# Substitutions in a minibinder against *Streptomyces scabiei* glycerophosphodiester phosphodiesterase

Target, glycerophosphodiester phosphodiesterase (possibly a single domain): MRTVTAVAHRGAPYLHRENTLDSLRAGLGLGADAVEFDVRTTRDGVPVLLHDSTLDRLWKVERPLSALSAAELSGLTAGGVPTLADALLATGDSRVMVDLPGAVNRRAVRRVLDVVREHEAEERVYYSADPPTLLAVRAATSWLLYTTEAAEKVKQEDMSG

Starting minibinder: MELRLVYDKKRDYWVLLSPKGQKRVIFFASDAPVEEVEKVAKKIAEKIKKQLGLKEVTVKVEQ

Modelled complex:
């Protein structure tokens, strides 16, 4: 049986600001099978939802995310930028596609994977990124999730992409 | 309101675009035929109609 997987891009950016919790909830409310959002890390290593390397376009803050701690980010955006942890909680048991834009070092990949593991979300999170970043995710995943069952499940769920 | 179902050749999938084409609303991570994608897109359009309180929302397949 063939299935069509509808993925809500950055949530529902037609209805709400992209990559916000309201956007993610609205995207699921549209009947999407999964939501996709972008993840970058703050200066102090906290994964948060943001596509651009700077906060200018969406939040009118002309600062690179990499120069801000999570606390500074929250202050400058009135708590409007969700953490990955917030997004995993807000999406419940729904499938999510985590996009890792740009060049992502191994430490940042590990931070993302750690949050996913801490929320027991490994079986519902799918990764999207440029090939070098995907190789880093796959290497770190096989390091942390060295089970055949987990690898098979991720492969099967990711075939929609 | 008319949503646009368009094939994104760069990404190799179908995408449902906002009426003006500026926003990607839904992408379809599937190799299913367009007819099956359109069925799902129309169900999503019905939900958008309800959420926005619109009289009608349609889907136009652009190939």
């Amino acid at each position: 049986m063939r299935t069509v997987t509808a993925v809500a891009h950055r949530g529902a950016p037609y209805l709400h600001r992209e990559n916000t919790l309201d956007s993610l909830r609205a995207g699921l409310g549209l009947g999407a099978d999964a939501v996709e959002f972008d993840v970058r890390t703050t200066r102090d290593g906290v994964p948060v939802l943001l596509h651009d390397s700077t906060l200018d376009r969406l939040w009118k803050v002309e600062r690179p995310l990499s120069a801000l701690s999570a606390a500074e980010l929250s202050g400058l955006t009135a708590g409007g930028v969700p953490t990955l942890a917030d997004a995993l909680l807000a999406t419940g048991d729904s499938r999510v596609m985590v996009d890792l834009p740009g060049a992502v070092n191994r430490r940042a990949v590990r931070r993302v994977l750690d949050v996913v593991r801490e929320h027991e979300a490994e079986e519902r999170v799918y990764y999207s990124a440029d090939p070098p970043t995907l190789l880093a995710v796959r290497a770190a995943t096989s390091w942390l999730l060295y089970t055949t069952e987990a690898a098979e499940k991720v492969k099967q769920e990711d075939m929609s992409g | 309101m008319e949503l646009r179902l368009v094939y994104d050749k760069k990404r190799d999938y179908w995408v449902l675009l906002s009426p003006k084409g500026q926003k990607r609303v839904i992408f379809f991570a599937s190799d299913a035929p367009v007819e099956e994608v359109e069925k799902v897109a129309k169900k999503i359009a019905e939900k958008i109609k309800k959420q926005l309180g619109l009289k009608e929302v349609t889907v136009k397949v652009e190939q």

All structures and outcomes described here were predicted computationally, and none was measured in the laboratory.

## F27→H, F28→W and I48→F

With F27→H, F28→W and I48→F in place, the binder was predicted to underperform its parent, the starting design. In the parent, F27 formed a backbone hydrogen bond with target V7 and lay against V7, H9, E36 and M97. Binder F28 touched target V4 and A6, and I48 touched target L30. The mutant could not be placed reliably, so its contacts offered no explanation, and it was discarded.

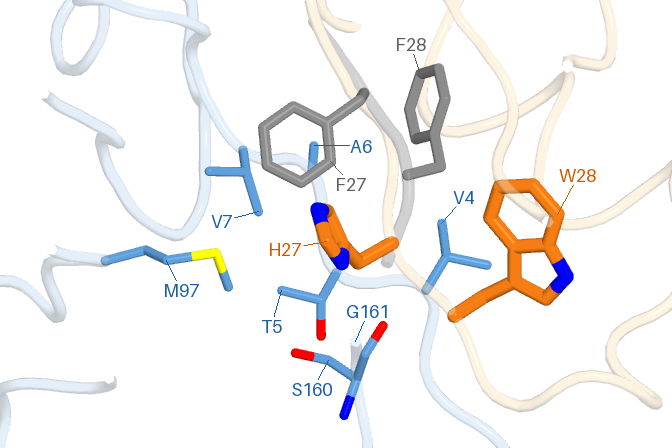
F27→H and F28→W overlaid on the parent's pose near target V4, A6, V7 and M97, with old side chains gray, new ones orange and target residues blue. In every panel, a dashed line is a polar contact in that particular model; the text goes by what most predictions agree on, which may be fewer bonds.

## P19→I, R24→A and F27→A

Modelled binding fell after P19→I, R24→A and F27→A. Binder P19, in a loop, had rested on target Y14, and R24, in the third strand, on target H9. The alanines removed much side-chain surface, including the F27 ring, but this mutant also lacked a dependable pose, and no single substitution could be blamed. The starting design remained the parent.

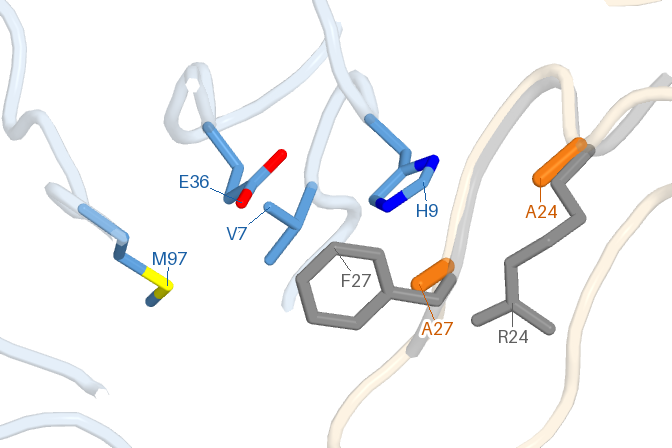
F27→A and R24→A beside target V7, H9, E36 and M97.

## R24→K, F27→L and S30→E

In simulations of the complex, the mutant carrying R24→K, F27→L and S30→E was predicted to bind far more favorably than the parent, which it replaced. The pose changed, with the binder's third strand slipping one residue along the target strand. The backbone hydrogen bond to target H9 passed from binder V25 to K24, which also met target Y14, and the bond to target V7 passed from position 27 to I26.

Binder L27 now faced target V4 and A6, as F28 had before. In the following loop, S30 had hydrogen-bonded to the backbone of target T3 and touched V4, whereas E30 only grazed the target. The new register may have suited the strand better, although the gain could not be assigned to any one substitution.

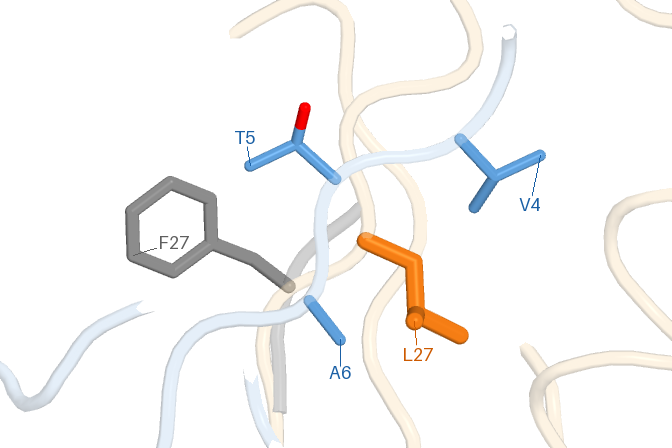
F27→L near target V4, T5 and A6, with the old binder superimposed on the new pose.

## I48→V

With I48→V in the helix, the binder was expected to underperform the parent. Valine still reached target Y14 and L30, but binder I44 lost contact with L30, and binder Q51 lost its hydrogen bonds to target Y14 and the A26 backbone. The shorter side chain probably seated the helix less snugly, and isoleucine was retained.

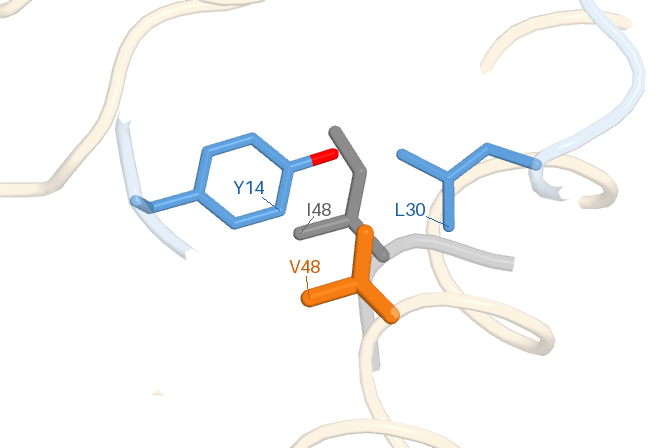
I48→V beside target Y14 and L30.

## E36→D

Predicted binding moved neither up nor down after E36→D. Both acidic side chains only brushed target V4 from the binder's helix, so shortening this one apparently cost little. The parent was kept.

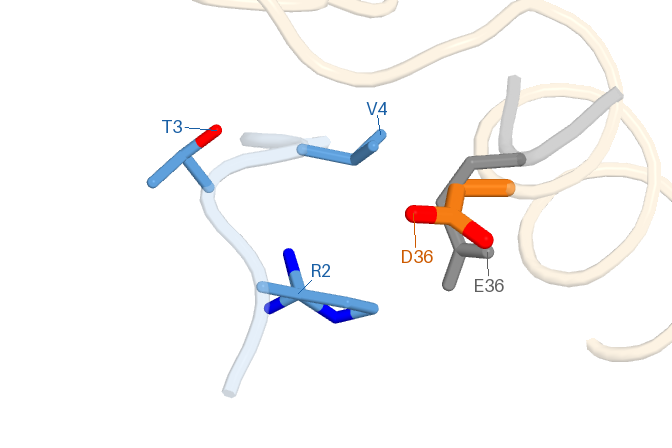
E36→D near target R2, T3 and V4.

## L27→F

The L27→F mutant was predicted to bind more favorably than the parent and was carried forward. Phenylalanine returned to the binder's third strand, now in the shifted register, where it contacted target V4 and A6 just as leucine had. Its broader ring plausibly covered these small nonpolar residues more completely.

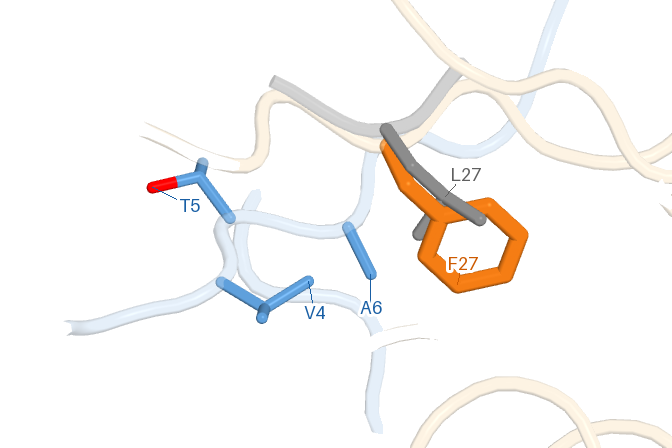
L27→F against target V4, T5 and A6.

## V25→M

With V25→M, the binder was predicted to outperform the parent and became the new one. From the third strand, valine had contacted only target A6, whereas methionine also reached V7, A8, L30 and A32. Its long, flexible side chain appeared to fill nonpolar space between the target's strand and helix.

Nearby, binder Q22 settled against target Y14, and K24 exchanged its backbone bond with target H9 for one with Y14. Binder Q51 lost its hydrogen bonds to target Y14 and A26, which suggested that they were not essential.

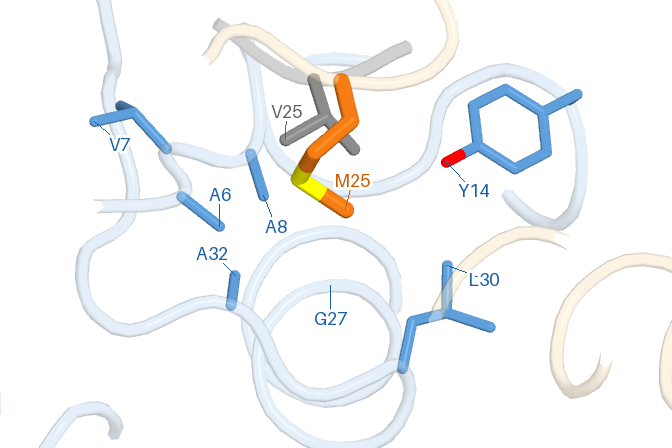
V25→M among target A6, V7, A8, L30 and A32.

## D31→G

After D31→G, modelled binding stayed about level with the parent's. In this binder loop, aspartate had lain against target R2, and glycine made a backbone hydrogen bond to the same residue. One contact may have offset the other, and the substitution was not adopted.

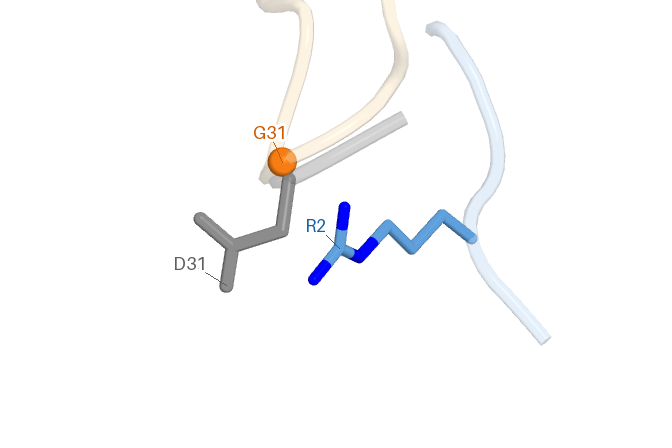
D31→G next to target R2.

## K43→R

In the simulated complex, the K43→R mutant was computed to bind about as favorably as the parent. Neither residue at this helical position touched the target consistently, and the positive charge was conserved, so there was little to distinguish them. Lysine stayed.

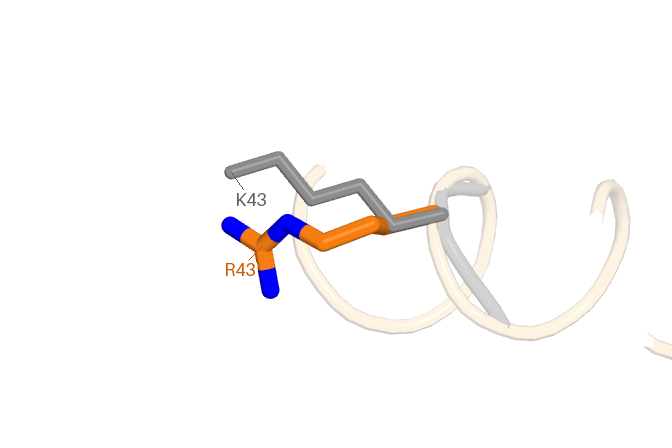
K43→R, with no target residue close enough to be drawn.

## R11→K

With R11→K, the binder was predicted to match the parent. Arginine in this loop had no persistent partner on the target, and lysine merely skimmed target E149. Despite the opposite charges, the encounter seemed too marginal to matter, and the parent was unchanged.

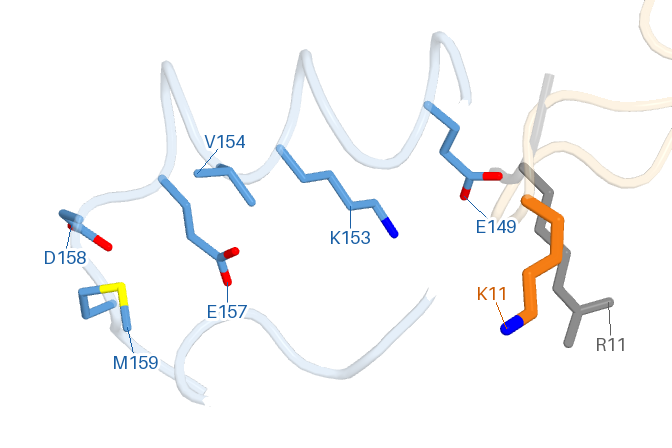
R11→K with target E149, K153 and E157 among the surrounding residues.

## L52→G

Computed binding declined after L52→G. Leucine in the binder's helix had packed against target L15, which glycine scarcely reached, and a new contact between binder Q51 and target L30 did not compensate. The loss of nonpolar surface was a likely cause, perhaps compounded by glycine's tendency to destabilize helices. Leucine was retained.

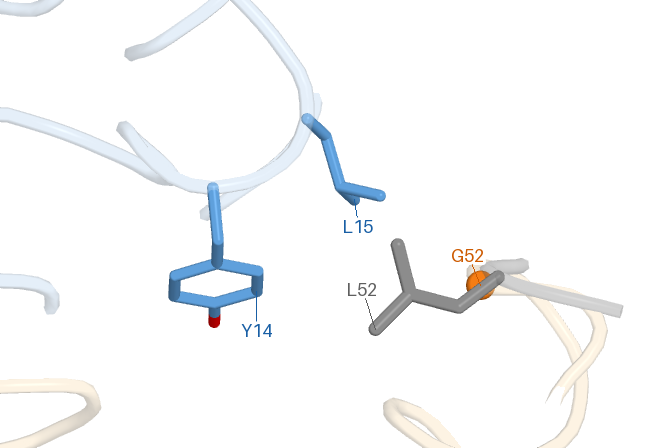
L52→G beside target Y14 and L15.

## V40→F

The V40→F mutant was predicted to bind far less favorably than the parent and was set aside. Valine in the helix had touched target V4. Phenylalanine added target A6, and binder V37 also met V4, but binder M25 lost target L30 and Q22 lost target Y14. The ring may have crowded a region already occupied by binder F27, disturbing the fit elsewhere.

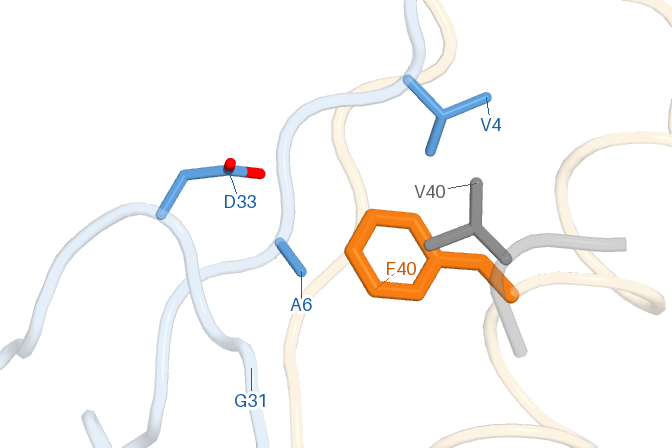
V40→F near target V4, A6, G31 and D33.

## R11→K, F27→L and F28→Y

Carrying R11→K, F27→L and F28→Y, the binder was predicted to underperform the parent, which was kept. Binder K11 again skimmed target E149, and L27 still met target V4 and A6. Like F28, Y28 formed a backbone hydrogen bond with target T5 and packed against V7 and M97, but binder M25 slipped away from target L30. Since R11→K alone had been neutral and leucine had already ranked below phenylalanine at position 27, F27→L probably contributed. The effect of tyrosine remained unresolved.

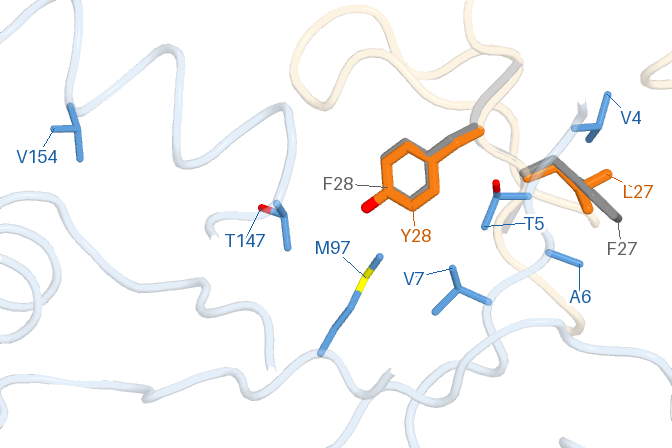
F28→Y and F27→L along target V4, T5, A6, V7 and M97.

## D12→Y, F27→H and F28→Q

Modelled binding dropped sharply after D12→Y, F27→H and F28→Q, and the mutant was discarded. Binder D12, in the second strand, had made no lasting target contact, whereas F27 and F28 had covered target V4, A6, V7 and M97. Polar replacements would be expected to suit that nonpolar surface poorly, but no trustworthy pose emerged to confirm this or to exclude an effect of Y12.

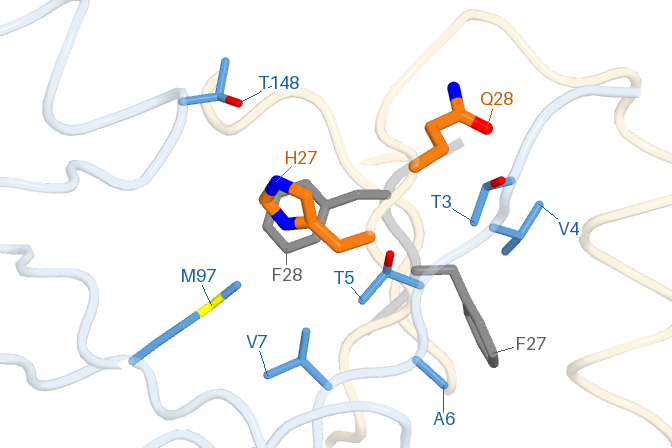
F28→Q and F27→H near target V4, T5, A6, V7 and M97.

## F28→E

In simulation, the F28→E mutant was predicted to bind far less favorably than the parent and was not kept. Glutamate preserved the backbone bond to target T5 and the contacts with V7 and M97, and added a hydrogen bond to target Y126. Binder R11 even gained salt bridges with target D99 and D130. However, binder Q22 lost target Y14, K24 lost its hydrogen bond to Y14, and L52 lost target L15. These losses, together with the cost of placing a charge against nonpolar side chains, probably outweighed the new polar interactions.

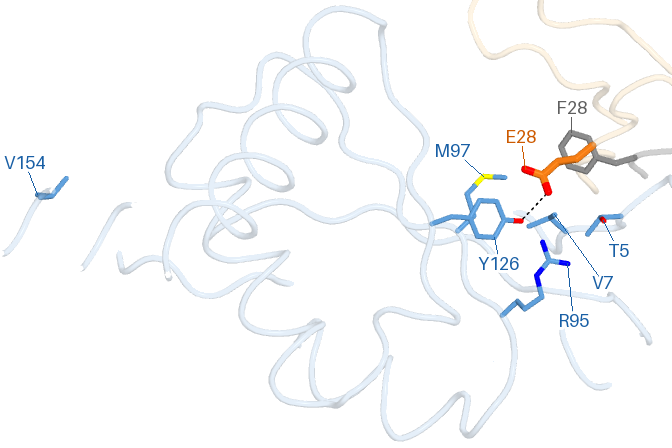
F28→E among target T5, V7, M97 and Y126.

## I26→N

With I26→N in the third strand, the binder was expected to perform about as well as the parent. Asparagine kept the backbone hydrogen bond to target V7 but gave up isoleucine's contact with target H9, and binder Q22 lost target Y14. This position therefore seemed to contribute mainly through its backbone. Isoleucine was retained.

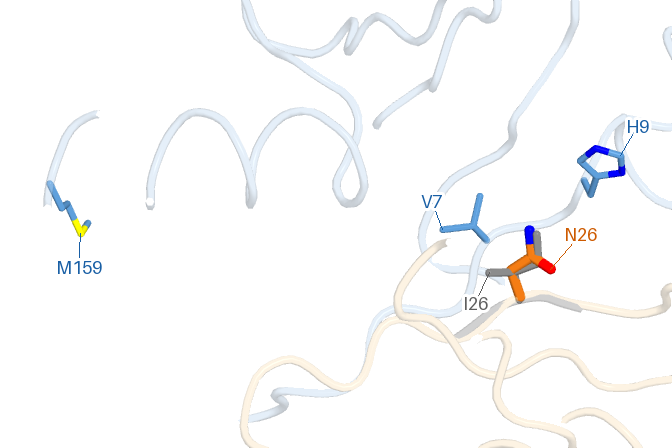
I26→N near target V7 and H9.

## The final design and the target's preferences

The best design was the parent established by V25→M: MELRLVYDKKRDYWVLLSPKGQKKMIFFAEDAPVEEVEKVAKKIAEKIKKQLGLKEVTVKVEQ

It differed from the start by R24→K, V25→M and S30→E, position 27 having returned to phenylalanine. Its interface was modelled with confidence, and it was predicted to bind far more favorably than the starting design.

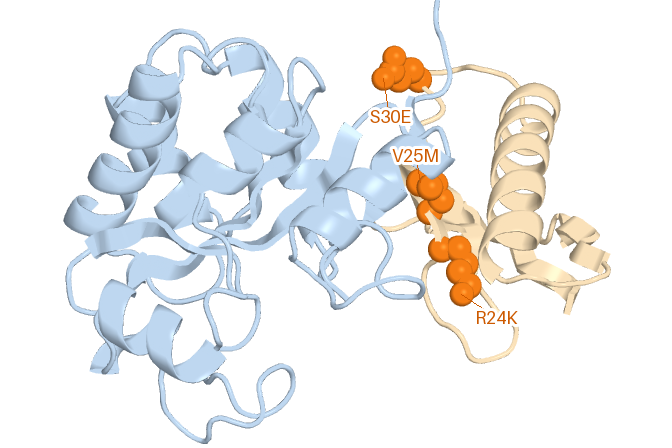
The final complex, with the target pale blue, the binder pale orange and the side chains that differ from the start as orange spheres.

The predictions favored a binder strand paired with the target's, with backbone bonds from binder positions 26 and 28 to target V7 and T5, and from K24 to target Y14. Along this strand they favored a long nonpolar side chain at 25, reaching target A8, L30 and A32, and phenylalanine at 27, over target V4 and A6. Position 28, facing target V7 and M97, fared much better with phenylalanine than with glutamate. In the binder's helix, the preferred residues were a compact valine at 40 against target V4, isoleucine at 48 against Y14 and L30, and leucine at 52 against L15.

Binder positions 11, 26, 31, 36 and 43 tolerated the single substitutions tried, without predicted gain. The changes to avoid, according to the models, were a bulky ring at 40, smaller side chains at 27, 48 or 52, and an acidic residue at 28, even where these brought additional contacts.